# Editing a nanobody against a colicin immunity protein

The target is a colicin immunity protein from Enterobacterales: MSIYLKDYIDSFIEKKITADEFADSYMSKWKCERDGNLLEKDEDHLSELLSSTFCLADMYNPDDDREEYELNEDQLRDGINKLVLDYLTKK

The starting nanobody, numbered sequentially like the target, is: QVQLVESGGGLVRPGGSLRLSCAASGSISDSSRRGWYRQAPGKQRELVARIEGYLGTLYADSVKGRFTISRDNAKNAVYLQMNSLKPEDTAVYYCNAKERFGGGEEYWGQGTQVTVSS

In silico complex, binder last:
């Protein structure tokens, strides 16, 4: 189960960790849980939140050389906030 | 210290193929951006292909459909398969790696010459 991934999301949203710490740790843990077959046990809505968050984190670039599709810290947080809202309002 | 070493360049006729390899002599994270750039004489260095992290790839319009970038993290290597080569592809090709986090260290290879000529 992916309790730790959701905790990372909550910590980032609450500004308890930086965007660099979040993106690096989240993606590493997500891959670890994927390889351990833990992600397949998540409820569909949670699984969607966690997978979509991985995609956003992978688009995050802290540097000034961002491509048009890449995200800065504010865009990353805004994107994840939308995903969390969607998750909380669906069954 | 990370060093990048390109190989696989050379002379090839138009329509031919080459495969470039980029080996790294040190630790580079799996999340790093890895890519190929090229520079023809008298021109600025331009992006050819880049792996943006885990999921994304980016290609210059001039090489889409002909070139394929790939990554083997177990071998710490990056490849560029170049098919349907044209004289316009003649350049020195440089391997690049950039860490995304922790200060964003960037590494460049020495370059390998690709010449496409009749």
């Amino acid at each position: 189960m992916s309790i730790y991934l959701k905790d990372y999301i909550d910590s980032f949203i609450e500004k308890k960790i930086t965007a660099d710490e979040f993106a690096d740790s989240y993606m590493s843990k997500w891959k670890c849980e994927r390889d351990g077959n833990l992600l397949e046990k998540d409820e569909d809505h949670l699984s969607e939140l966690l997978s979509s968050t991985f995609c956003l984190a992978d688009m995050y670039n802290p540097d000034d050389d961002r491509e048009e599709y890449e995200l800065n810290e504010d865009q990353l947080r805004d994107g994840i906030n939308k995903l969390v809202l969607d998750y909380l309002t669906k069954k | 210290q990370v060093q990048l070493v390109e190989s696989g360049g050379g002379l090839v006729r138009p329509g031919g193929s080459l495969r470039l390899s980029c080996a790294a002599s040190g630790s580079i994270s799996d999340s790093s951006r890895r890519g190929w750039y090229r520079q023809a004489p008298g021109k600025q260095r331009e992006l050819v292909a880049r792996i943006e992290g885990y999921l994304g790839t980016l290609y210059a319009d001039s090489v889409k459909g002909r070139f394929t970038i790939s990554r083997d993290n177990a071998k710490n290597a990056v490849y560029l398969q170049m098919n349907s080569l044209k004289p316009e592809d003649t350049a020195v090709y440089y391997c690049n790696a950039k860490e995304r986090f922790g200060g964003g260290e960037e590494y460049w290879g020495q370059g390998t010459q690709v010449t496409v000529s009749s």

Every structure and binding outcome here is a computed estimate, and none has been measured.

## Arginine 33 to phenylalanine, arginine 100 to histidine

Problem: True or false: changing arginine 33 to phenylalanine in binding loop CDR1 and arginine 100 to histidine in CDR3 barely affects binding.

Solution: False; predicted binding deteriorates. Arg33 forms salt bridges with target Asp65 and Glu70, while Arg100 pairs with target Asp58 and hydrogen-bonds to the backbone of Asp58 and Tyr60. The mutant has no reliable pose. Losing positive charge beside these acids is a plausible cause, though the edits cannot be separated.

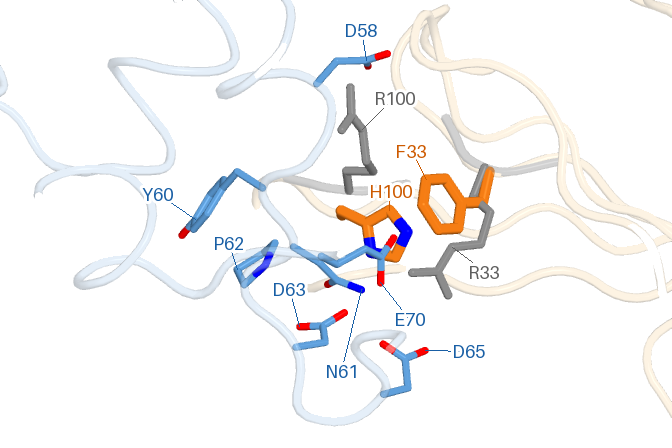
Phe33 and His100, overlaid on the earlier pose near target Asp58, Asp65 and Glu70, with old side chains gray, new ones orange and target residues blue. Each close-up shows one of several predicted models, with close polar atoms joined by dashes; some don't hold up in repeat predictions, and the text doesn't count them.

## Arginine 100 to tyrosine, glycine 102 to glutamine

Problem: Do arginine 100 to tyrosine and glycine 102 to glutamine, both in CDR3, strengthen, weaken or preserve binding?

Solution: They weaken it, by this estimate. Tyrosine cannot replace the salt bridge to target Asp58, and glutamine adds bulk where Gly102 only grazes target Asp20. Without a trustworthy pose, either could be responsible.

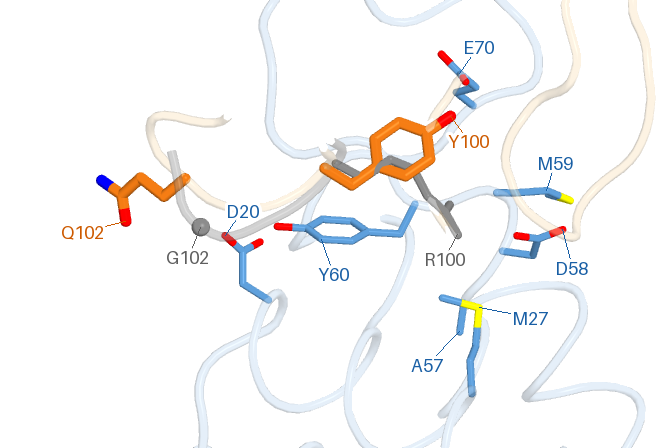
Tyr100 and Gln102, overlaid on the earlier pose near target Asp20, Asp58 and Tyr60.

## Arginine 33 to lysine

Problem: Could arginine 33 to lysine give the binder a tighter hold?

Solution: Yes, a much tighter predicted hold, and this mutant becomes the incumbent, the best design so far. Lysine retains the positive charge and the salt bridge to target Glu70 but loses the one to Asp65. These contacts do not explain the gain.

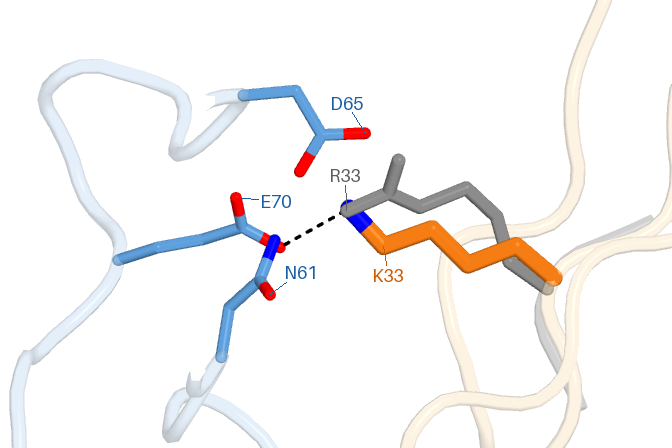
Arginine 33 to lysine, with target Asn61, Asp65 and Glu70.

## Tyrosine 54 to arginine, phenylalanine 101 to histidine

Problem: True or false: tyrosine 54 to arginine in CDR2, with phenylalanine 101 to histidine in CDR3, changes binding very little.

Solution: False; predicted binding deteriorates sharply. The incumbent's Tyr54 lies against target Met27, Lys31, Phe54 and Asp58, and its Phe101 against Asp20, Ala23, Asp24, Met27 and Tyr60. The mutant cannot be placed confidently. Both replacements are more polar and may suit these largely helical surfaces poorly.

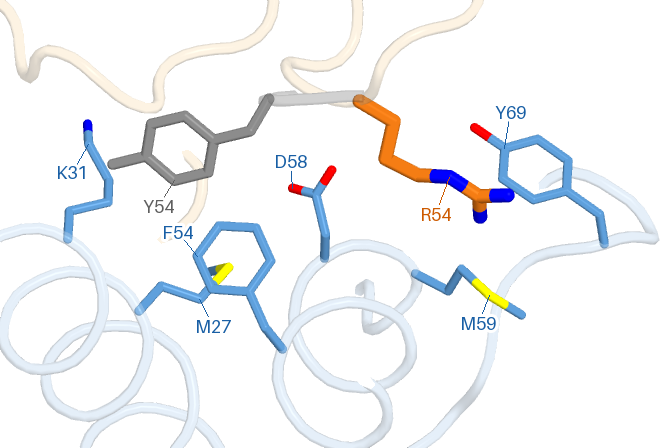
Arg54, overlaid on the earlier pose near target Met27, Lys31 and Phe54.

## Phenylalanine 101 to tryptophan

Problem: What is your best estimate for phenylalanine 101 to tryptophan alone: stronger, weaker or unchanged binding?

Solution: Much weaker, by this estimate, with no dependable pose. Tryptophan is still aromatic, so the site around target Ala23, Met27 and Tyr60 seems to need phenylalanine's particular size and shape.

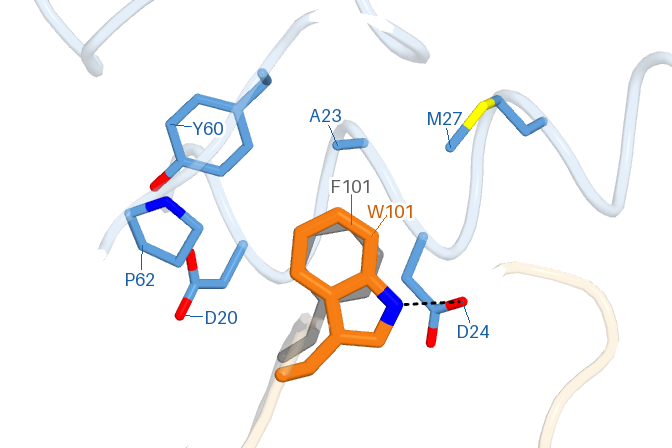
Phenylalanine 101 to tryptophan, with target Ala23, Met27 and Tyr60.

## Serine 31 to aspartate

Problem: Could serine 31 to aspartate, in CDR1, tighten the hold?

Solution: No, the predicted hold is far looser. The binder's Ser31 just brushes target Asp24. Aspartate would put negative charge beside that acid, so repulsion is a reasonable inference, although no reliable pose emerges to show it.

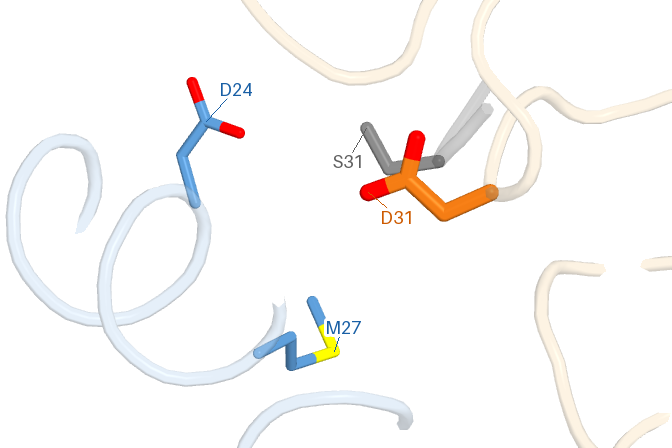
Serine 31 to aspartate, with target Asp24 and Met27.

## Arginine 100 to phenylalanine, phenylalanine 101 to tryptophan

Problem: True or false: arginine 100 to phenylalanine, with phenylalanine 101 to tryptophan, leaves binding much as it is.

Solution: False; predicted binding falls steeply, and the pose is uncertain. Phe100 cannot form a salt bridge with target Asp58, but Trp101 is already very costly alone, so we learn little about position 100.

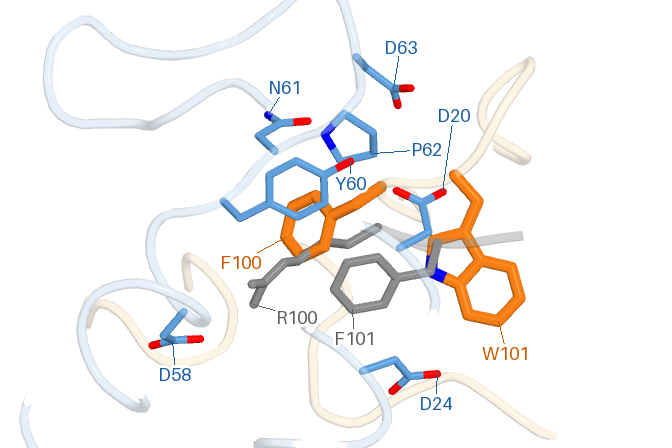
Phe100 and Trp101, overlaid on the earlier pose near target Asp24, Asp58 and Tyr60.

## Phenylalanine 101 to proline

Problem: Would you expect phenylalanine 101 to proline to strengthen, weaken or preserve binding?

Solution: It weakens it greatly, by this estimate, leaving no convincing pose. Proline removes the broad ring resting on target Met27 and Tyr60 and constrains the binder's backbone. With both larger and smaller replacements faring badly, a close fit seems necessary.

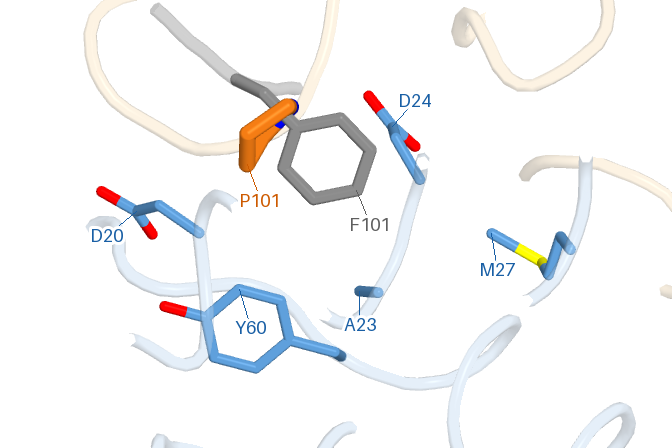
Phenylalanine 101 to proline, with target Asp24, Met27 and Tyr60.

## Aspartate 30 to leucine, arginine 100 to asparagine

Problem: Could aspartate 30 to leucine in CDR1, plus arginine 100 to asparagine, give a firmer grip?

Solution: No, a far looser one is predicted, without a credible pose. The edits remove the charges that pair binder Asp30 with target Lys31 and binder Arg100 with target Asp58. Every mutant lacking Arg100 loses ground, but each also carries a second edit.

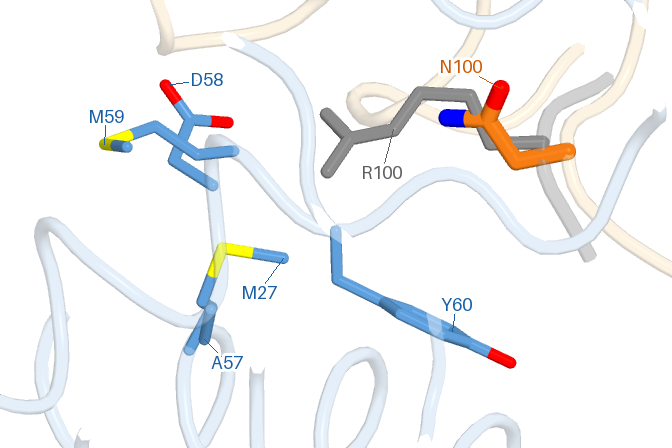
Asn100, overlaid on the earlier pose near target Asp58 and Tyr60.

## Glutamate 52 to leucine, glycine 104 to arginine

Problem: True or false: glutamate 52 to leucine in CDR2, with glycine 104 to arginine in CDR3, makes little difference to binding.

Solution: False; predicted binding improves, and both edits enter the incumbent. Glu52 touches target Tyr69 but sits near the like-charged Glu70, whereas neutral Leu52 nestles against Met59, Asn61 and Glu70. Gly104 hardly reaches target Asp63, whereas Arg104 forms salt bridges with Asp20 and Asp63 and leans on Pro62.

The binder's Lys33 trades target Glu70 for Asn61, Asp63 and Asp65, while its Arg50 loses Glu67 and its Lys98 loses Asp65. Relieved repulsion and new charge pairing could both contribute.

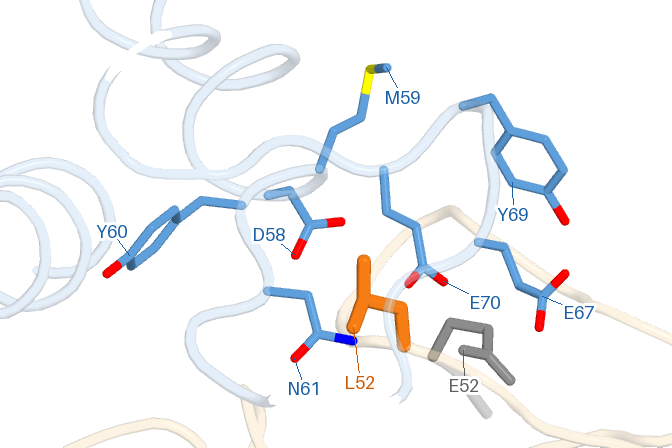
Glutamate 52 to leucine, with target Met59, Asn61 and Glu70.

## Aspartate 30 to tryptophan, glycine 53 to tyrosine

Problem: Do aspartate 30 to tryptophan and, in CDR2, glycine 53 to tyrosine strengthen, weaken or preserve binding?

Solution: They weaken it greatly, by this estimate. Trp30 swaps the salt bridge to target Lys31 for packing against Met27 and Lys31. Tyr53 makes a backbone hydrogen bond to target Asp58, which glycine scarcely touches. However, binder Leu52 loses Met59 and Asn61, and Lys33 loses Asn61, suggesting that the added bulk displaces neighbouring contacts.

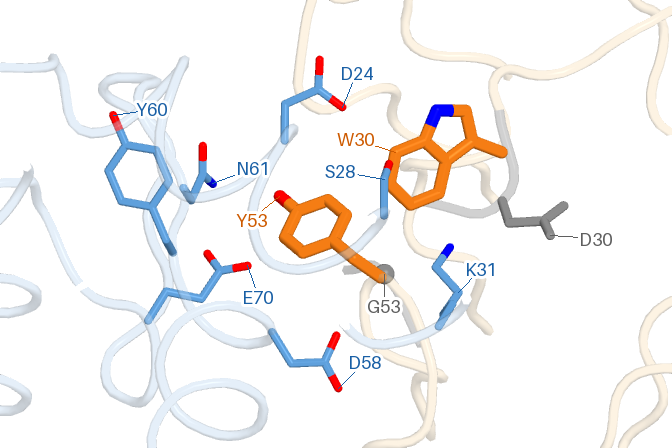
Trp30 and Tyr53, with target Lys31, Asp58 and Asn61.

## Lysine 98 to phenylalanine

Problem: Could lysine 98 to phenylalanine, in CDR3, make the binder hold on more tightly?

Solution: No, the modelled hold is much looser. Both side chains rest against target Asp63, but only lysine forms a salt bridge with it. This lone edit suggests that the acidic loop needs charge pairing here as well as contact.

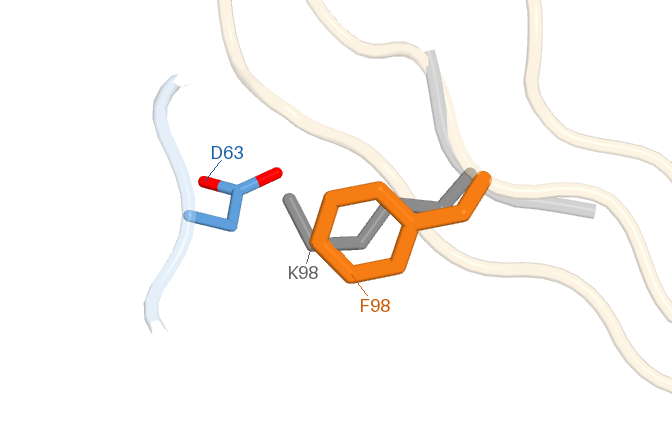
Lysine 98 to phenylalanine, with target Asp63.

## Leucine 52 to phenylalanine

Problem: True or false: leucine 52 to phenylalanine changes binding very little.

Solution: False; predicted binding deteriorates. Phe52 keeps leucine's contacts with target Met59, Asn61 and Glu70 and adds Tyr60. Binder Arg100 gains a hydrogen bond to the target's Ala57 backbone, while binder Thr57 loses its backbone hydrogen bond to Tyr69. The larger ring may shift CDR2, but the contacts offer no clear explanation.

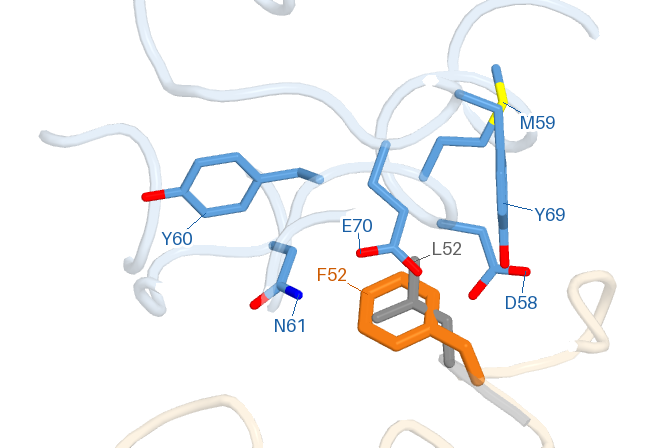
Leucine 52 to phenylalanine, with target Met59, Tyr60 and Tyr69.

## Arginine 50 to glutamine, tyrosine 54 to phenylalanine

Problem: What is your estimate for arginine 50 to glutamine with tyrosine 54 to phenylalanine, both in CDR2: stronger, weaker or similar binding?

Solution: Much weaker, by this estimate. Arg50 pairs with target Asp65 and Glu70 and hydrogen-bonds to the Asp65 backbone, while Gln50 finds no lasting partner. The binder's Phe54 keeps tyrosine's packing but, lacking the hydroxyl, loses a hydrogen bond to target Lys31. Nearby, binder Lys33 exchanges Asn61 and Asp63 for Glu70, Leu52 exchanges Met59 for Tyr69, and Lys98 regains Asp65. Either edit could account for the decline.

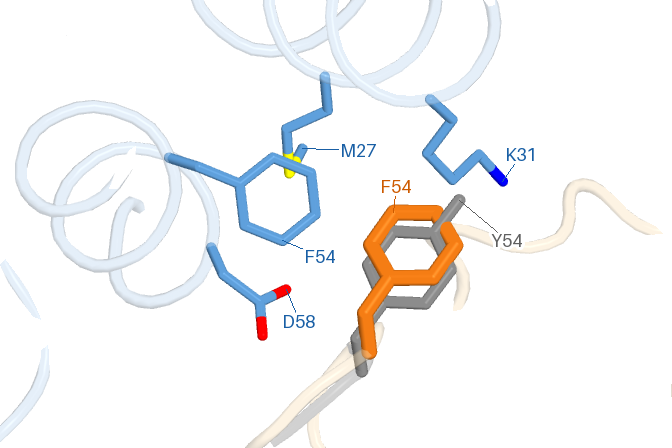
Tyrosine 54 to phenylalanine, with target Met27, Lys31, Phe54 and Asp58.

## Arginine 50 to asparagine, glycine 56 to tyrosine

Problem: Could arginine 50 to asparagine, with glycine 56 to tyrosine in the same loop, tighten the hold?

Solution: Yes, the predicted hold is tighter, and this mutant becomes the incumbent. Asn50 gives up arginine's salt bridges and hydrogen-bonds to target Glu67. Where Gly56 only skims target Asp58, Tyr56 lies against Cys55, Asp58, Met59 and Tyr69 and hydrogen-bonds to the Cys55 backbone.

Binder Lys33 leaves Asn61 and Asp63 to engage Glu67, Glu70 and the Asp65 backbone, and Asp30 loses target Lys31. The ring plausibly fills unused space, but neither edit is tested alone. Charge at position 50 appears dispensable in this setting.

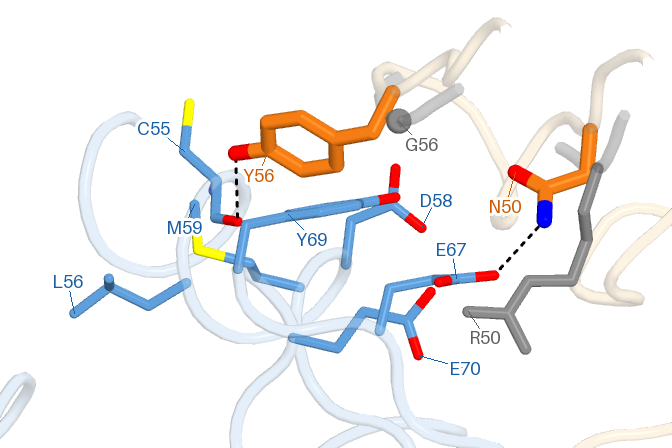
Asn50 and Tyr56, with target Cys55, Met59, Glu67 and Tyr69.

## Leucine 52 to lysine

Problem: True or false: leucine 52 to lysine has little effect on binding.

Solution: False; predicted binding deteriorates. Lys52 forms a salt bridge with target Glu70 but gives up leucine's packing against Met59, Tyr69 and Glu70. Binder Lys33 also loses Glu67, Glu70 and the Asp65 backbone, perhaps because the lysines compete for the same acidic patch.

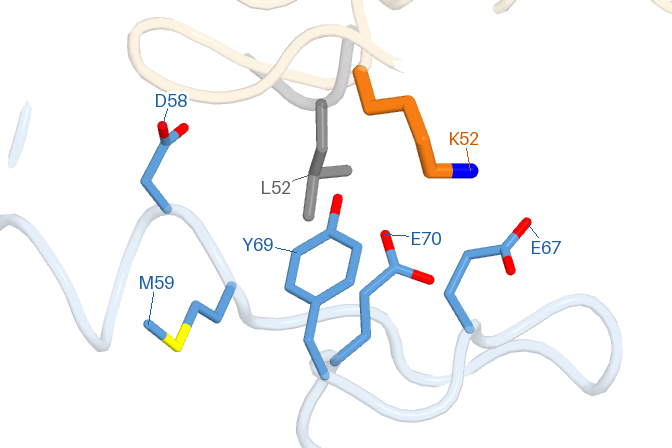
Leucine 52 to lysine, with target Met59, Tyr69 and Glu70.

## Leucine 52 to proline

Problem: Does leucine 52 to proline strengthen, weaken or preserve binding?

Solution: It weakens it greatly, by this estimate. Pro52 loses target Met59 and makes only glancing contact with Tyr69 and Glu70, while binder Lys33 again loses its partners. Proline probably underfills the site and may distort CDR2.

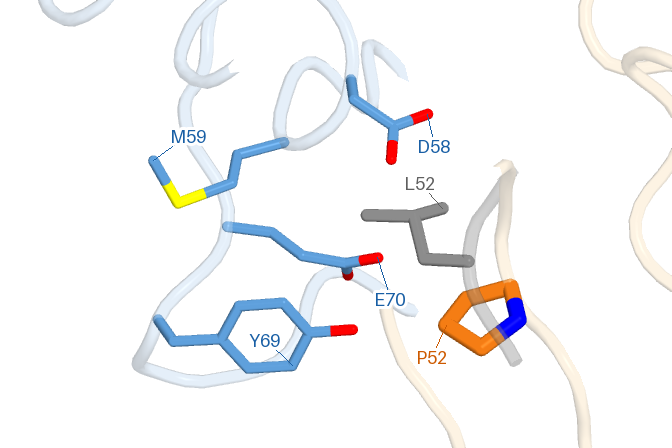
Leucine 52 to proline, with target Met59, Tyr69 and Glu70.

## What this target wants from a binder

The best design carries Lys33, Asn50, Leu52, Tyr56 and Arg104. It has a confidently modelled interface and is predicted to bind far better than the starting nanobody.

Its sequence is: QVQLVESGGGLVRPGGSLRLSCAASGSISDSSKRGWYRQAPGKQRELVANILGYLYTLYADSVKGRFTISRDNAKNAVYLQMNSLKPEDTAVYYCNAKERFGGREEYWGQGTQVTVSS

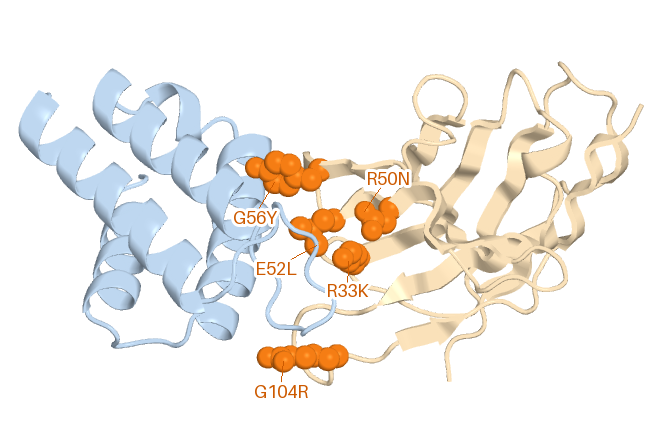
The final complex, with the target pale blue, the binder pale orange and side chains that differ from the start as orange spheres.

Against the target's acids, the predictions favor well-placed positive charges: binder Lys33 at Glu67 and Glu70, Lys98 at Asp63 and Asp65, Arg100 at Asp58, and Arg104 at Asp20. Lone edits support the two lysines, while the evidence for the arginines comes from paired edits. Neutral, polar Asn50 serves beside target Glu67, which binder Leu58 also touches.

On and beside the helices, they favor closely fitted rings and hydrophobic side chains: binder Phe101 at Ala23, Met27 and Tyr60, Tyr54 at Met27 and Lys31, and Tyr56 at Cys55 and Met59. The binder's Leu55, never varied, covers target Phe54 and Cys55. Position 52 does best with leucine, which is medium-sized and uncharged.

The predictions argue against acids near target Asp24 or Glu70, tryptophan or proline at binder position 101, and phenylalanine, lysine or proline at 52. They also discourage removing the charge of Lys98 or adding bulky rings at 30 and 53 together. A new contact can be a poor bargain when it costs a neighbouring residue its own.